# Nanobody substitutions against a Streptomyces DUF4232 domain-containing protein

The target is a DUF4232 domain-containing protein from Streptomyces: MNYMVLEVNNHAGVDCNMPGFPRLRFDDAQAATPVYEDSKPQAVVTLAPGETAYAAIRTSSADGSGQNGYKATSLEVFLEGSDDSKSVELPGGSVYIDENAQVTYWQSDLSNALD

The starting nanobody, numbered sequentially along its chain, is: EVQLVESGGGLVQAGDSLRLSCTASGRISRRRAIAWFRQAPGKEREFVSVIYRRMGLADYADSVRGRFSISADSAKNTVYLQMNSLKPEDTAVYYCAVAKEGDRDRYRSEGGYSHWGQGTQVTVSS

The two are predicted to dock like this:
């Protein structure tokens, strides 16, 4: 498996807009993970109370052709318009990352994030 | 209407490699996952691998992880399954399938798929 899914749930009592895409920092990476531009939704995702937004993170090339791969042990996520980051626990404590890593824009359902 | 045709099956020895192809006769939206399943005699059809072609996301059943690799060639409208280090327990009819639109949680189950090929036989002898 060469991907992860990032989920954000709206726990507020009001609608929440999810513009853009999550900015990701694996370990001490100097540059944020690039966005997959073709995933840009037609309209900004809006979450009603209790709804979830999704972003897919391709961590490496499916065929193993990516270069400069390493095991990352931490992930920080920055939301657009937020001053704070969130540390995200990695499944199994680490994830293999290469130079072909990309992240989608926020999506309103999982199928749109994976496709 | 889309038709899927698998090819590349055959009889091989344990440790050999084979490459299966799944070619679509019509257009399949790149938003729909394409998967391989297999069915051994007397067993239920089981998930082997899936590819989401827009971003190149792939997943595998544990039994084939590290040995099998899925890929796509959009110019040829074809998805491939490269099968390395084949074992007798890989003997089955292999099917490709196209995911139902909006069936986001069922990628590993055959019920998540709407169009199926006819299958290609793979036989691995000791």
């Amino acid at each position: 498996m060469n991907y992860m899914v990032l989920e954000v749930n709206n726990h507020a009592g009001v609608d929440c807009n999810m513009p853009g895409f999550p900015r990701l920092r694996f370990d001490d990476a100097q540059a944020a993970t690039p966005v997959y531009e073709d995933s840009k939704p037609q309209a900004v995702v809006t979450l009603a109370p209790g709804e979830t937004a999704y972003a897919a993170i391709r961590t490496s090339s499916a065929d193993g052709s990516g270069q400069n791969g390493y095991k990352a042990t931490s992930l920080e996520v920055f939301l657009e318009g937020s001053d704070d980051s969130k540390s995200v626990e990695l499944p199994g404590g680490s994830v293999y990352i290469d130079e072909n890593a990309q992240v989608t824009y926020w999506q309103s359902d999982l199928s749109n994030a994976l496709d | 209407e889309v038709q899927l045709v698998e090819s590349g099956g055959g009889l091989v020895q344990a440790g050999d490699s084979l490459r299966l192809s799944c070619t679509a006769s019509g257009r399949i939206s790149r938003r729909r996952a394409i998967a391989w399943f297999r069915q051994a005699p007397g067993k239920e059809r089981e998930f082997v691998s899936v590819i989401y072609r827009r971003m190149g996301l792939a997943d595998y059943a544990d039994s084939v992880r590290g040995r099998f690799s899925i890929s796509a060639d959009s110019a040829k409208n074809t998805v491939y399954l490269q099968m390395n280090s084949l074992k007798p327990e890989d003997t089955a009819v292999y099917y490709c399938a196209v995911a139902k639109e909006g069936d986001r949680d069922r990628y590993r189950s055959e019920g998540g798929y709407s169009h199926w090929g006819q299958g290609t036989q793979v036989t691995v002898s000791s």

All structures here, and every call on whether binding rises or falls, come from computation and have not been checked by experiment.

## R31L, R54N and D103P

Predicted binding is much weaker than for the starting design. The binder's R31, in CDR1, originally hydrogen bonds to target N112 and rests against target D115. In CDR2, R54 hydrogen bonds through its backbone to target Y36, and also bonds to the backbone of target D38 and D115. D103, in CDR3, has no lasting contact.

The mutant cannot be placed reliably, so its contacts are unknown. Removing long, positive side chains beside an acidic patch is a plausible cause, though proline could also distort CDR3.

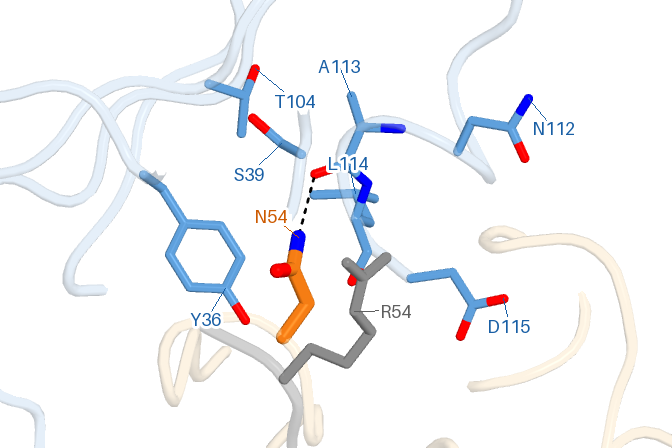
R54N is shown near target Y36, N112 and D115, with the old side chain gray, the new one orange and target residues blue. Dashes in these pictures mark polar contacts in a single prediction; the text counts only contacts that most of the models share.

## R31L, L57M and D105H

This combination also gives far weaker predicted binding, with no dependable bound structure. In the starting design, CDR2's L57 sits against target Y3, R58 and L114, while CDR3's D105 only grazes target L110. Methionine is hydrophobic but longer and more flexible than leucine, so it may fit that spot poorly. R31L is present again, however, and could equally be responsible.

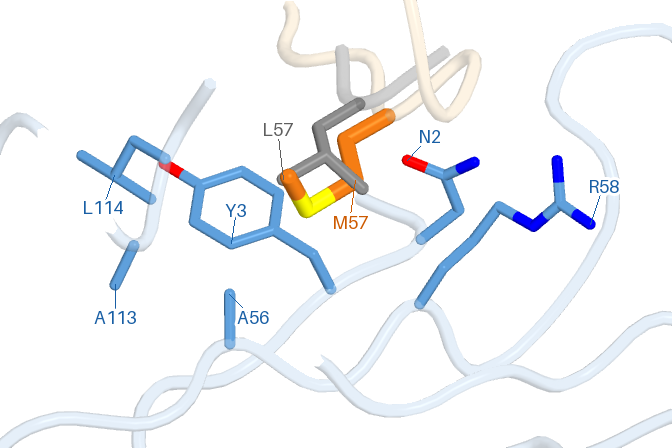
L57M is shown with target Y3, R58 and L114.

## Y52L and M55F

Predicted binding is essentially unchanged. Both positions are in CDR2. Leucine at 52 keeps the contact that tyrosine makes with target L114. M55 lies against target Y36, Q102, V103 and T104; phenylalanine gives up V103, adds the target's A56 and R58, and retains the backbone hydrogen bond to R58. Meanwhile, binder R54 stops packing against target D115.

The site appears to accept an aromatic ring, but the pair brings no net gain, so the starting sequence remains the working design.

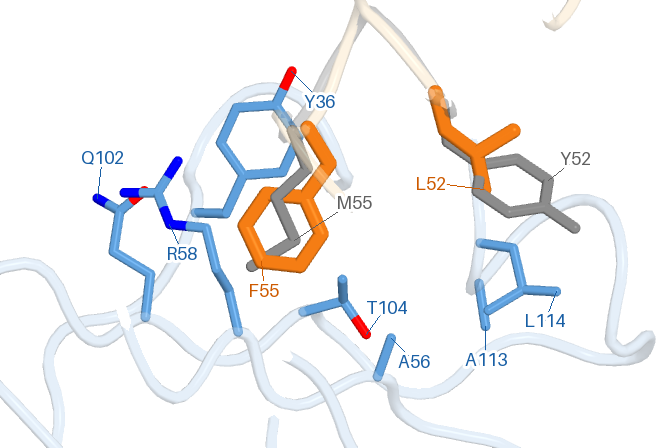
M55F and Y52L are shown with target Y36, R58, T104 and L114.

## G102Y and R104M

The mutant is predicted to bind more weakly. In the working design's CDR3, G102 just brushes target S111, and R104 lies against the helical target residues L110 and S111. The mutant's placement is too uncertain to read new contacts. Tyrosine may crowd the helix or restrict a bend that glycine allows, but its effect cannot be separated from the loss of arginine.

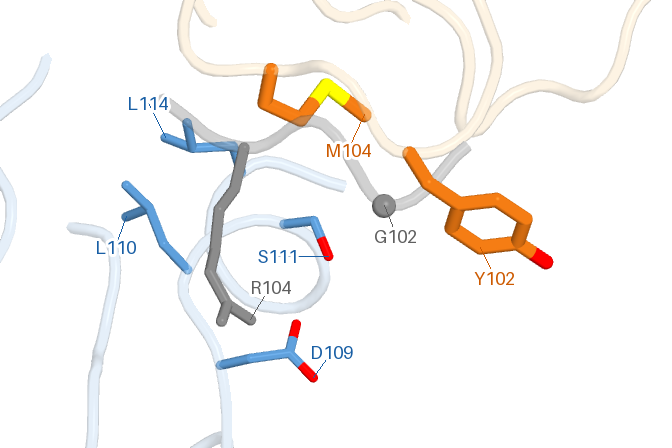
R104M and G102Y are shown beside target L110, S111 and L114.

## Y52V and M55R

Predicted binding drops sharply, and no convincing complex emerges. Valine may be too short to reach target L114 as the binder's Y52 does. Arginine at 55 would bring a positive charge to where methionine packs on target Y36, close to the target's own R58. Either change could disrupt the CDR2 contact.

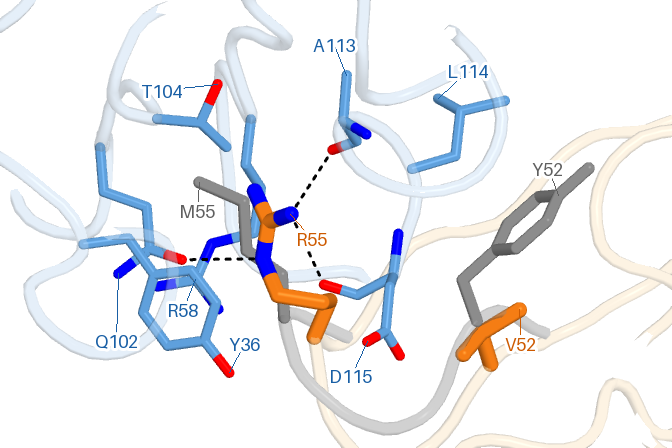
M55R and Y52V are shown with target Y36, R58 and L114.

## R31D and D59R

These charge reversals leave predicted binding much weaker. Binder position 31 becomes negative beside target D115, where repulsion would be expected. CDR2's D59, which rests on target M1, becomes bulky and positive near the start of the target chain. Both are reasonable suspects, but there is no trustworthy model of the mutant complex to distinguish them.

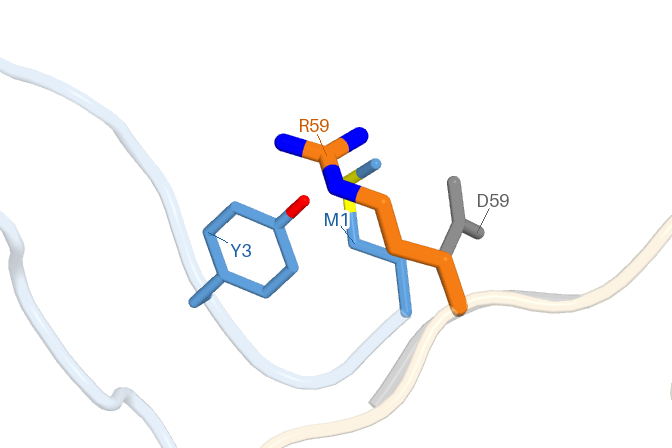
D59R is shown near target M1 and Y3, with the mutant laid onto the earlier design's pose.

## D103S and R104A

Predicted binding is stronger, and this mutant becomes the working design. Binder position 103, previously without a stable contact, now makes a backbone hydrogen bond to target S111. Alanine at 104 loses arginine's contact with target L110, but packs against S111 and L114 and forms its own backbone bond to S111. The binder's unchanged G102 gains such a bond too.

The likely explanation is that smaller side chains let the CDR3 backbone settle against the target's helix. The substitutions arrive together, so they share the credit.

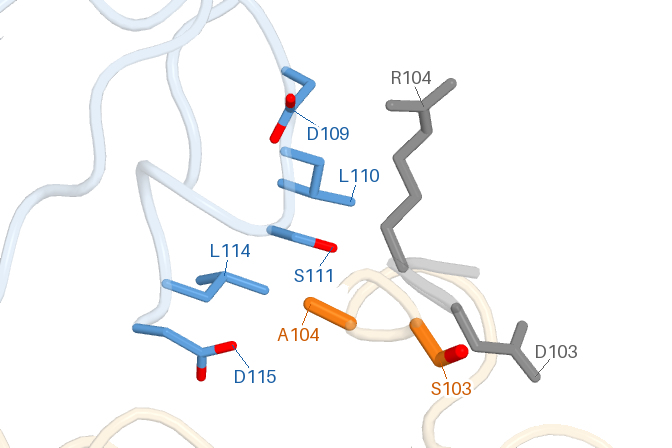
R104A and D103S are shown beside target L110, S111 and L114.

## R54L, M55F and G102Y

Against the new working design, predicted binding is far weaker, and the complex is poorly defined. Leucine cannot reproduce the side-chain hydrogen bonding of binder R54 near target D38. Tyrosine adds bulk just where binder G102 now bonds to target S111. Since M55F was tolerated alongside Y52L, the other two substitutions look the likelier causes.

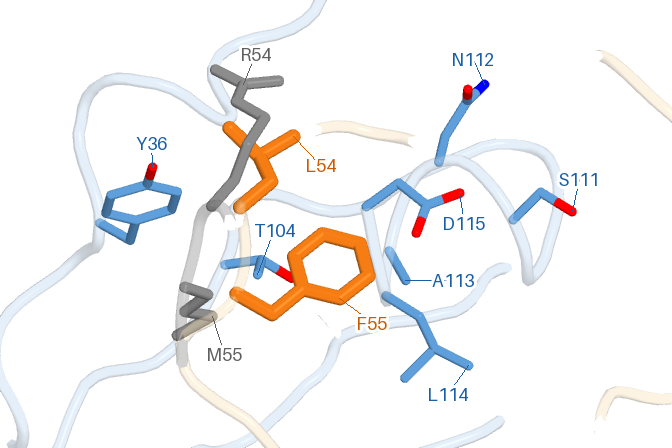
M55F and R54L are shown near target Y36, T104 and D115, with the mutant laid onto the earlier design's pose.

## Y52F, R54D and G56D

A large loss of binding is predicted, with no reliable placement on the target. Phenylalanine is a modest change from binder Y52, which now touches target L114 and D115. The aspartates are more drastic. One puts negative charge near target D38 and D115, and the other replaces binder G56, whose backbone bonds to target N2. Repulsion and a strained CDR2 turn are both possible.

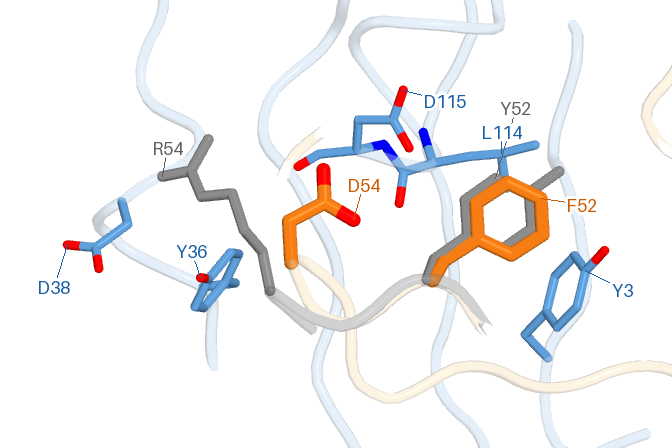
Y52F and R54D are shown near target D38, L114 and D115, with the mutant laid onto the earlier design's pose.

## Y52K and L57I

Here too, predicted binding is much weaker and the bound arrangement is uncertain. Lysine at binder position 52 might seem suited to target D115, but it also places a charge by the hydrophobic L114. Isoleucine at 57 branches closer to the backbone than leucine, which may spoil the fit among target Y3, R58 and L114.

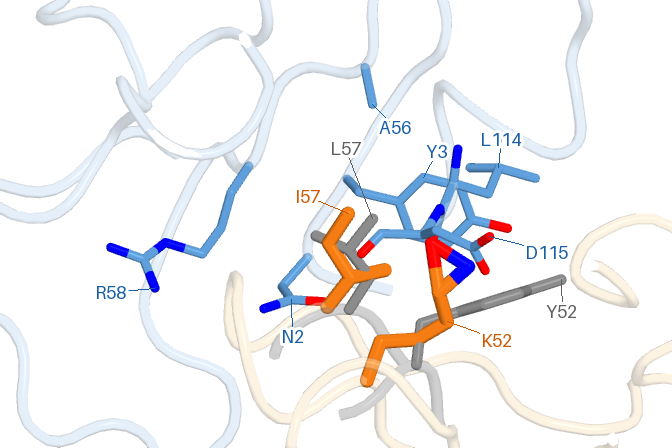
L57I and Y52K are shown with target Y3, R58, L114 and D115.

## Y52L and E110L

This pair strengthens predicted binding and is carried forward. Leucine at binder position 52 keeps the contact with target D115 but loses L114. Binder position 110, in CDR3, has no persistent contact as either glutamate or leucine.

The gains appear elsewhere in CDR3: Y107 now packs on and hydrogen bonds to target Y3, and D105 packs on target S111. A smaller residue at 52 may leave room for that loop to approach. This is only an inference, and Y52L gave no gain when paired with M55F in the starting design.

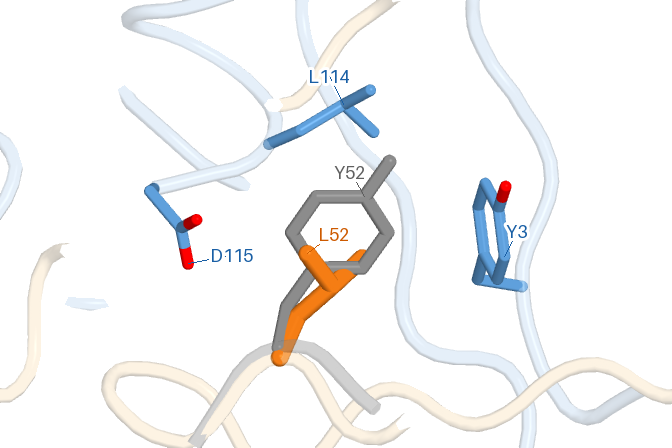
Y52L is shown with target Y3, L114 and D115.

## R54Q and Y107W

Predicted binding falls steeply, leaving no credible complex to inspect. Glutamine can donate hydrogen bonds, but lacks the reach and charge that binder R54 offers around target D38 and D115. Tryptophan removes the hydroxyl of binder Y107 and puts a larger ring against target Y3 and L114. Both substitutions disturb established contacts, so neither can be blamed alone.

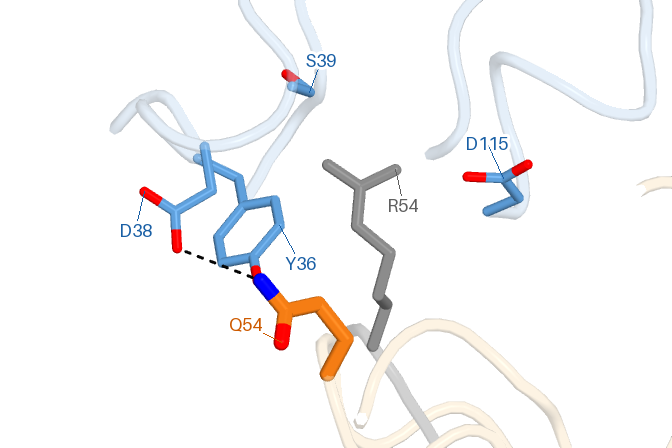
R54Q is shown near target Y36, D38 and D115.

## A104S and L110E

There is no appreciable change in predicted binding, and the working design stays as it is. Serine at binder position 104 retains the backbone bond to target S111 and swaps alanine's packing on target D115 for a hydrogen bond. Binder R31 also picks up packing against D115.

Restoring glutamate at binder position 110 creates no stable contact. That hints that Y52L mattered more in the previous gain, although A104S could be masking a cost.

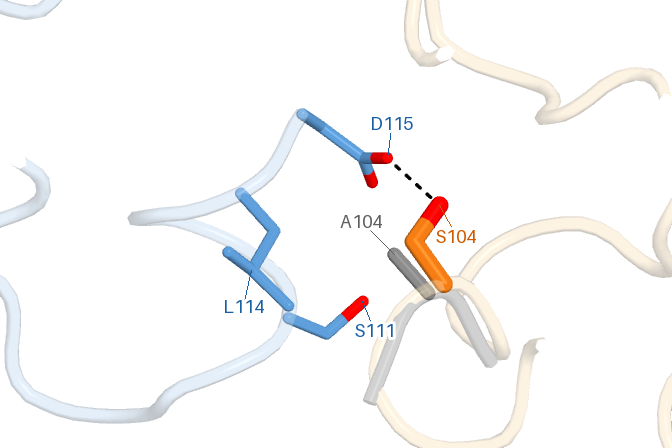
A104S is shown with target S111, L114 and D115.

## D59E and G102F

The prediction is for much weaker binding. Glutamate at binder position 59 keeps the contact with target M1 and adds a hydrogen bond to target Y3. Binder Y107 also gains a bond, to target D115.

However, phenylalanine at 102 loses glycine's backbone bond to target S111 and only skims the surface. The binder's A104 loses its bond to S111 as well, L52 leaves target D115, and D105 leaves target L110. The pattern suggests that the ring pushes CDR3 off the helix, consistent with both G102Y mutants. New hydrogen bonds need not compensate for a displaced loop.

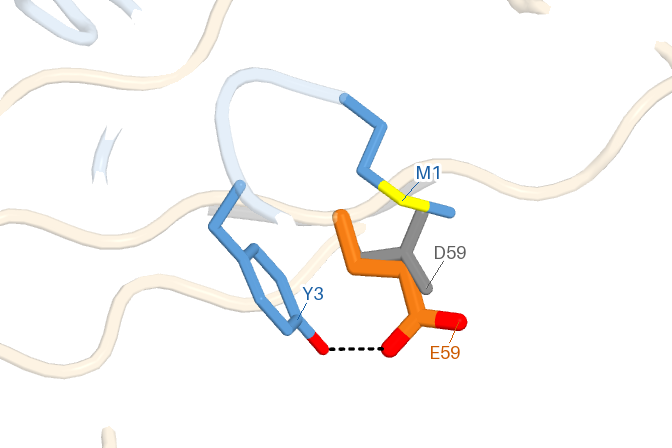
D59E is shown with target M1 and Y3.

## R31S, L52I and L57I

Binding is predicted to be far weaker, and the mutant has no well-defined position on the target. Binder R31 is only lightly touching target D115 by this stage, so serine removes little direct contact, though it does remove charge. The isoleucines alter the shape of side chains resting on target D115 (position 52) and on target Y3, R58 and L114 (position 57). Both mutants containing L57I fare badly, suggesting that hydrophobicity alone is not enough there.

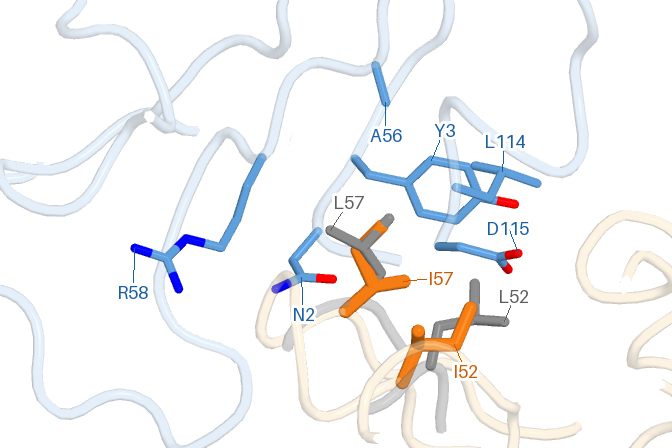
L57I and L52I are shown with target Y3, R58, L114 and D115.

## A33P, M55F and K100R

Stronger binding is predicted, making this the working design. Phenylalanine at binder position 55 keeps all of methionine's partners, target Y36, Q102, V103 and T104, along with the backbone bond to target R58. It also packs against the target's A56 and R58, while binder L52 loses its packing on target D115.

CDR1 position 33 still only grazes target D115, and CDR3 position 100 has no regular contact. The broader coverage by F55 is the visible gain, but the earlier Y52L and M55F pair was neutral. Proline or arginine may therefore contribute by shaping the loops.

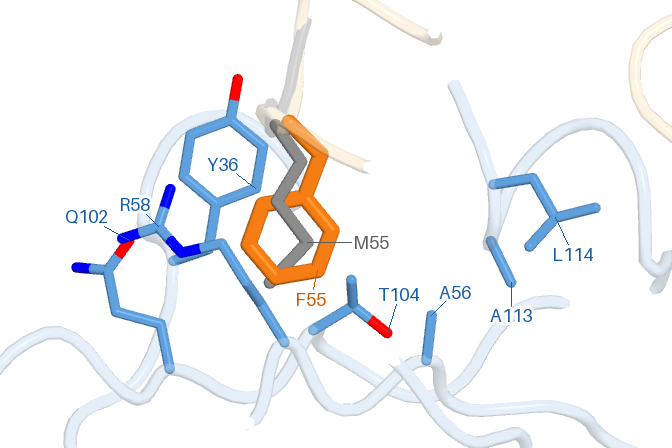
M55F is shown with target Y36, A56, R58, Q102 and T104.

## R32Q and R108L

Predicted binding stays about level, so neither substitution is kept. Binder positions 32, in CDR1, and 108, in CDR3, have no sustained contact before or after. Elsewhere, binder L52 gains packing on target L114 and binder A58 gains a backbone-to-backbone bond with target N2, while binder A104 loses its bond to target S111. These arginines appear dispensable, so overall positive charge is unlikely to be the whole story.

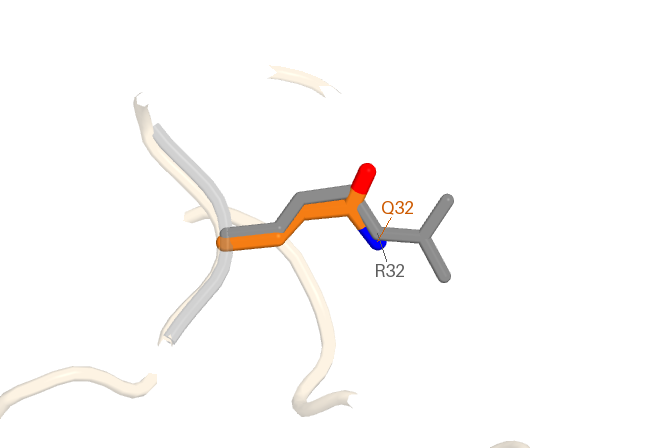
R32Q is shown with no target residue close enough to be drawn.

## What the predictions favor against this target

The best design carries A33P, Y52L, M55F, K100R, D103S, R104A and E110L: EVQLVESGGGLVQAGDSLRLSCTASGRISRRRPIAWFRQAPGKEREFVSVILRRFGLADYADSVRGRFSISADSAKNTVYLQMNSLKPEDTAVYYCAVAREGSADRYRSLGGYSHWGQGTQVTVSS

Its modelled interface is confident, and its predicted binding is much stronger than the starting design's.

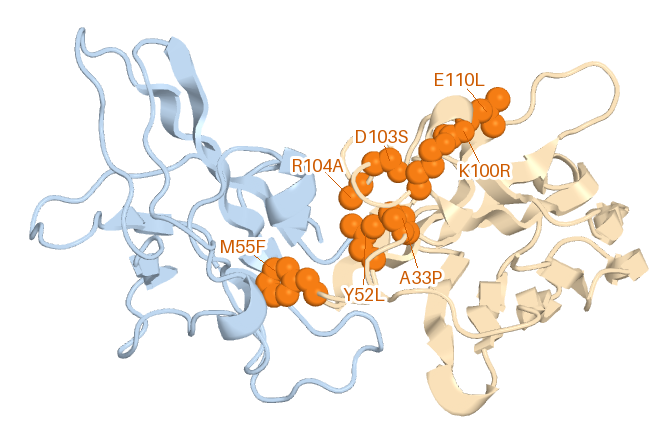
The whole final complex is shown with the target pale blue, the binder pale orange and side chains that differ from the start as orange spheres.

The predictions favor an interface built around CDR2. Binder position 55 suits a large nonpolar side chain, methionine or phenylalanine, against target Y36 and Q102 to T104. Leucine at 57 fits among target Y3, R58 and L114, and arginine at 54 serves the acidic region around target D38 and D115. The binder's G56 and A58 backbones bond to target N2, while its D59 rests on target M1. Position 52 accepts tyrosine or leucine, with leucine in the best design.

In CDR3, the predictions favor small residues that let the backbone reach target S111: glycine at 102, serine at 103, and alanine or serine at 104. Binder D105 lies against the same helix, and binder Y107 supplies a ring and a hydrogen bond to target Y3.

The changes to avoid are aromatic bulk at binder position 102, replacement of R54 or L57, and charged or beta-branched residues at 52. Binder R31 and D59 are also safer kept, since every mutant altering them has much weaker predicted binding. All of these substitutions were tested in combinations, so each warning about a single position remains an inference.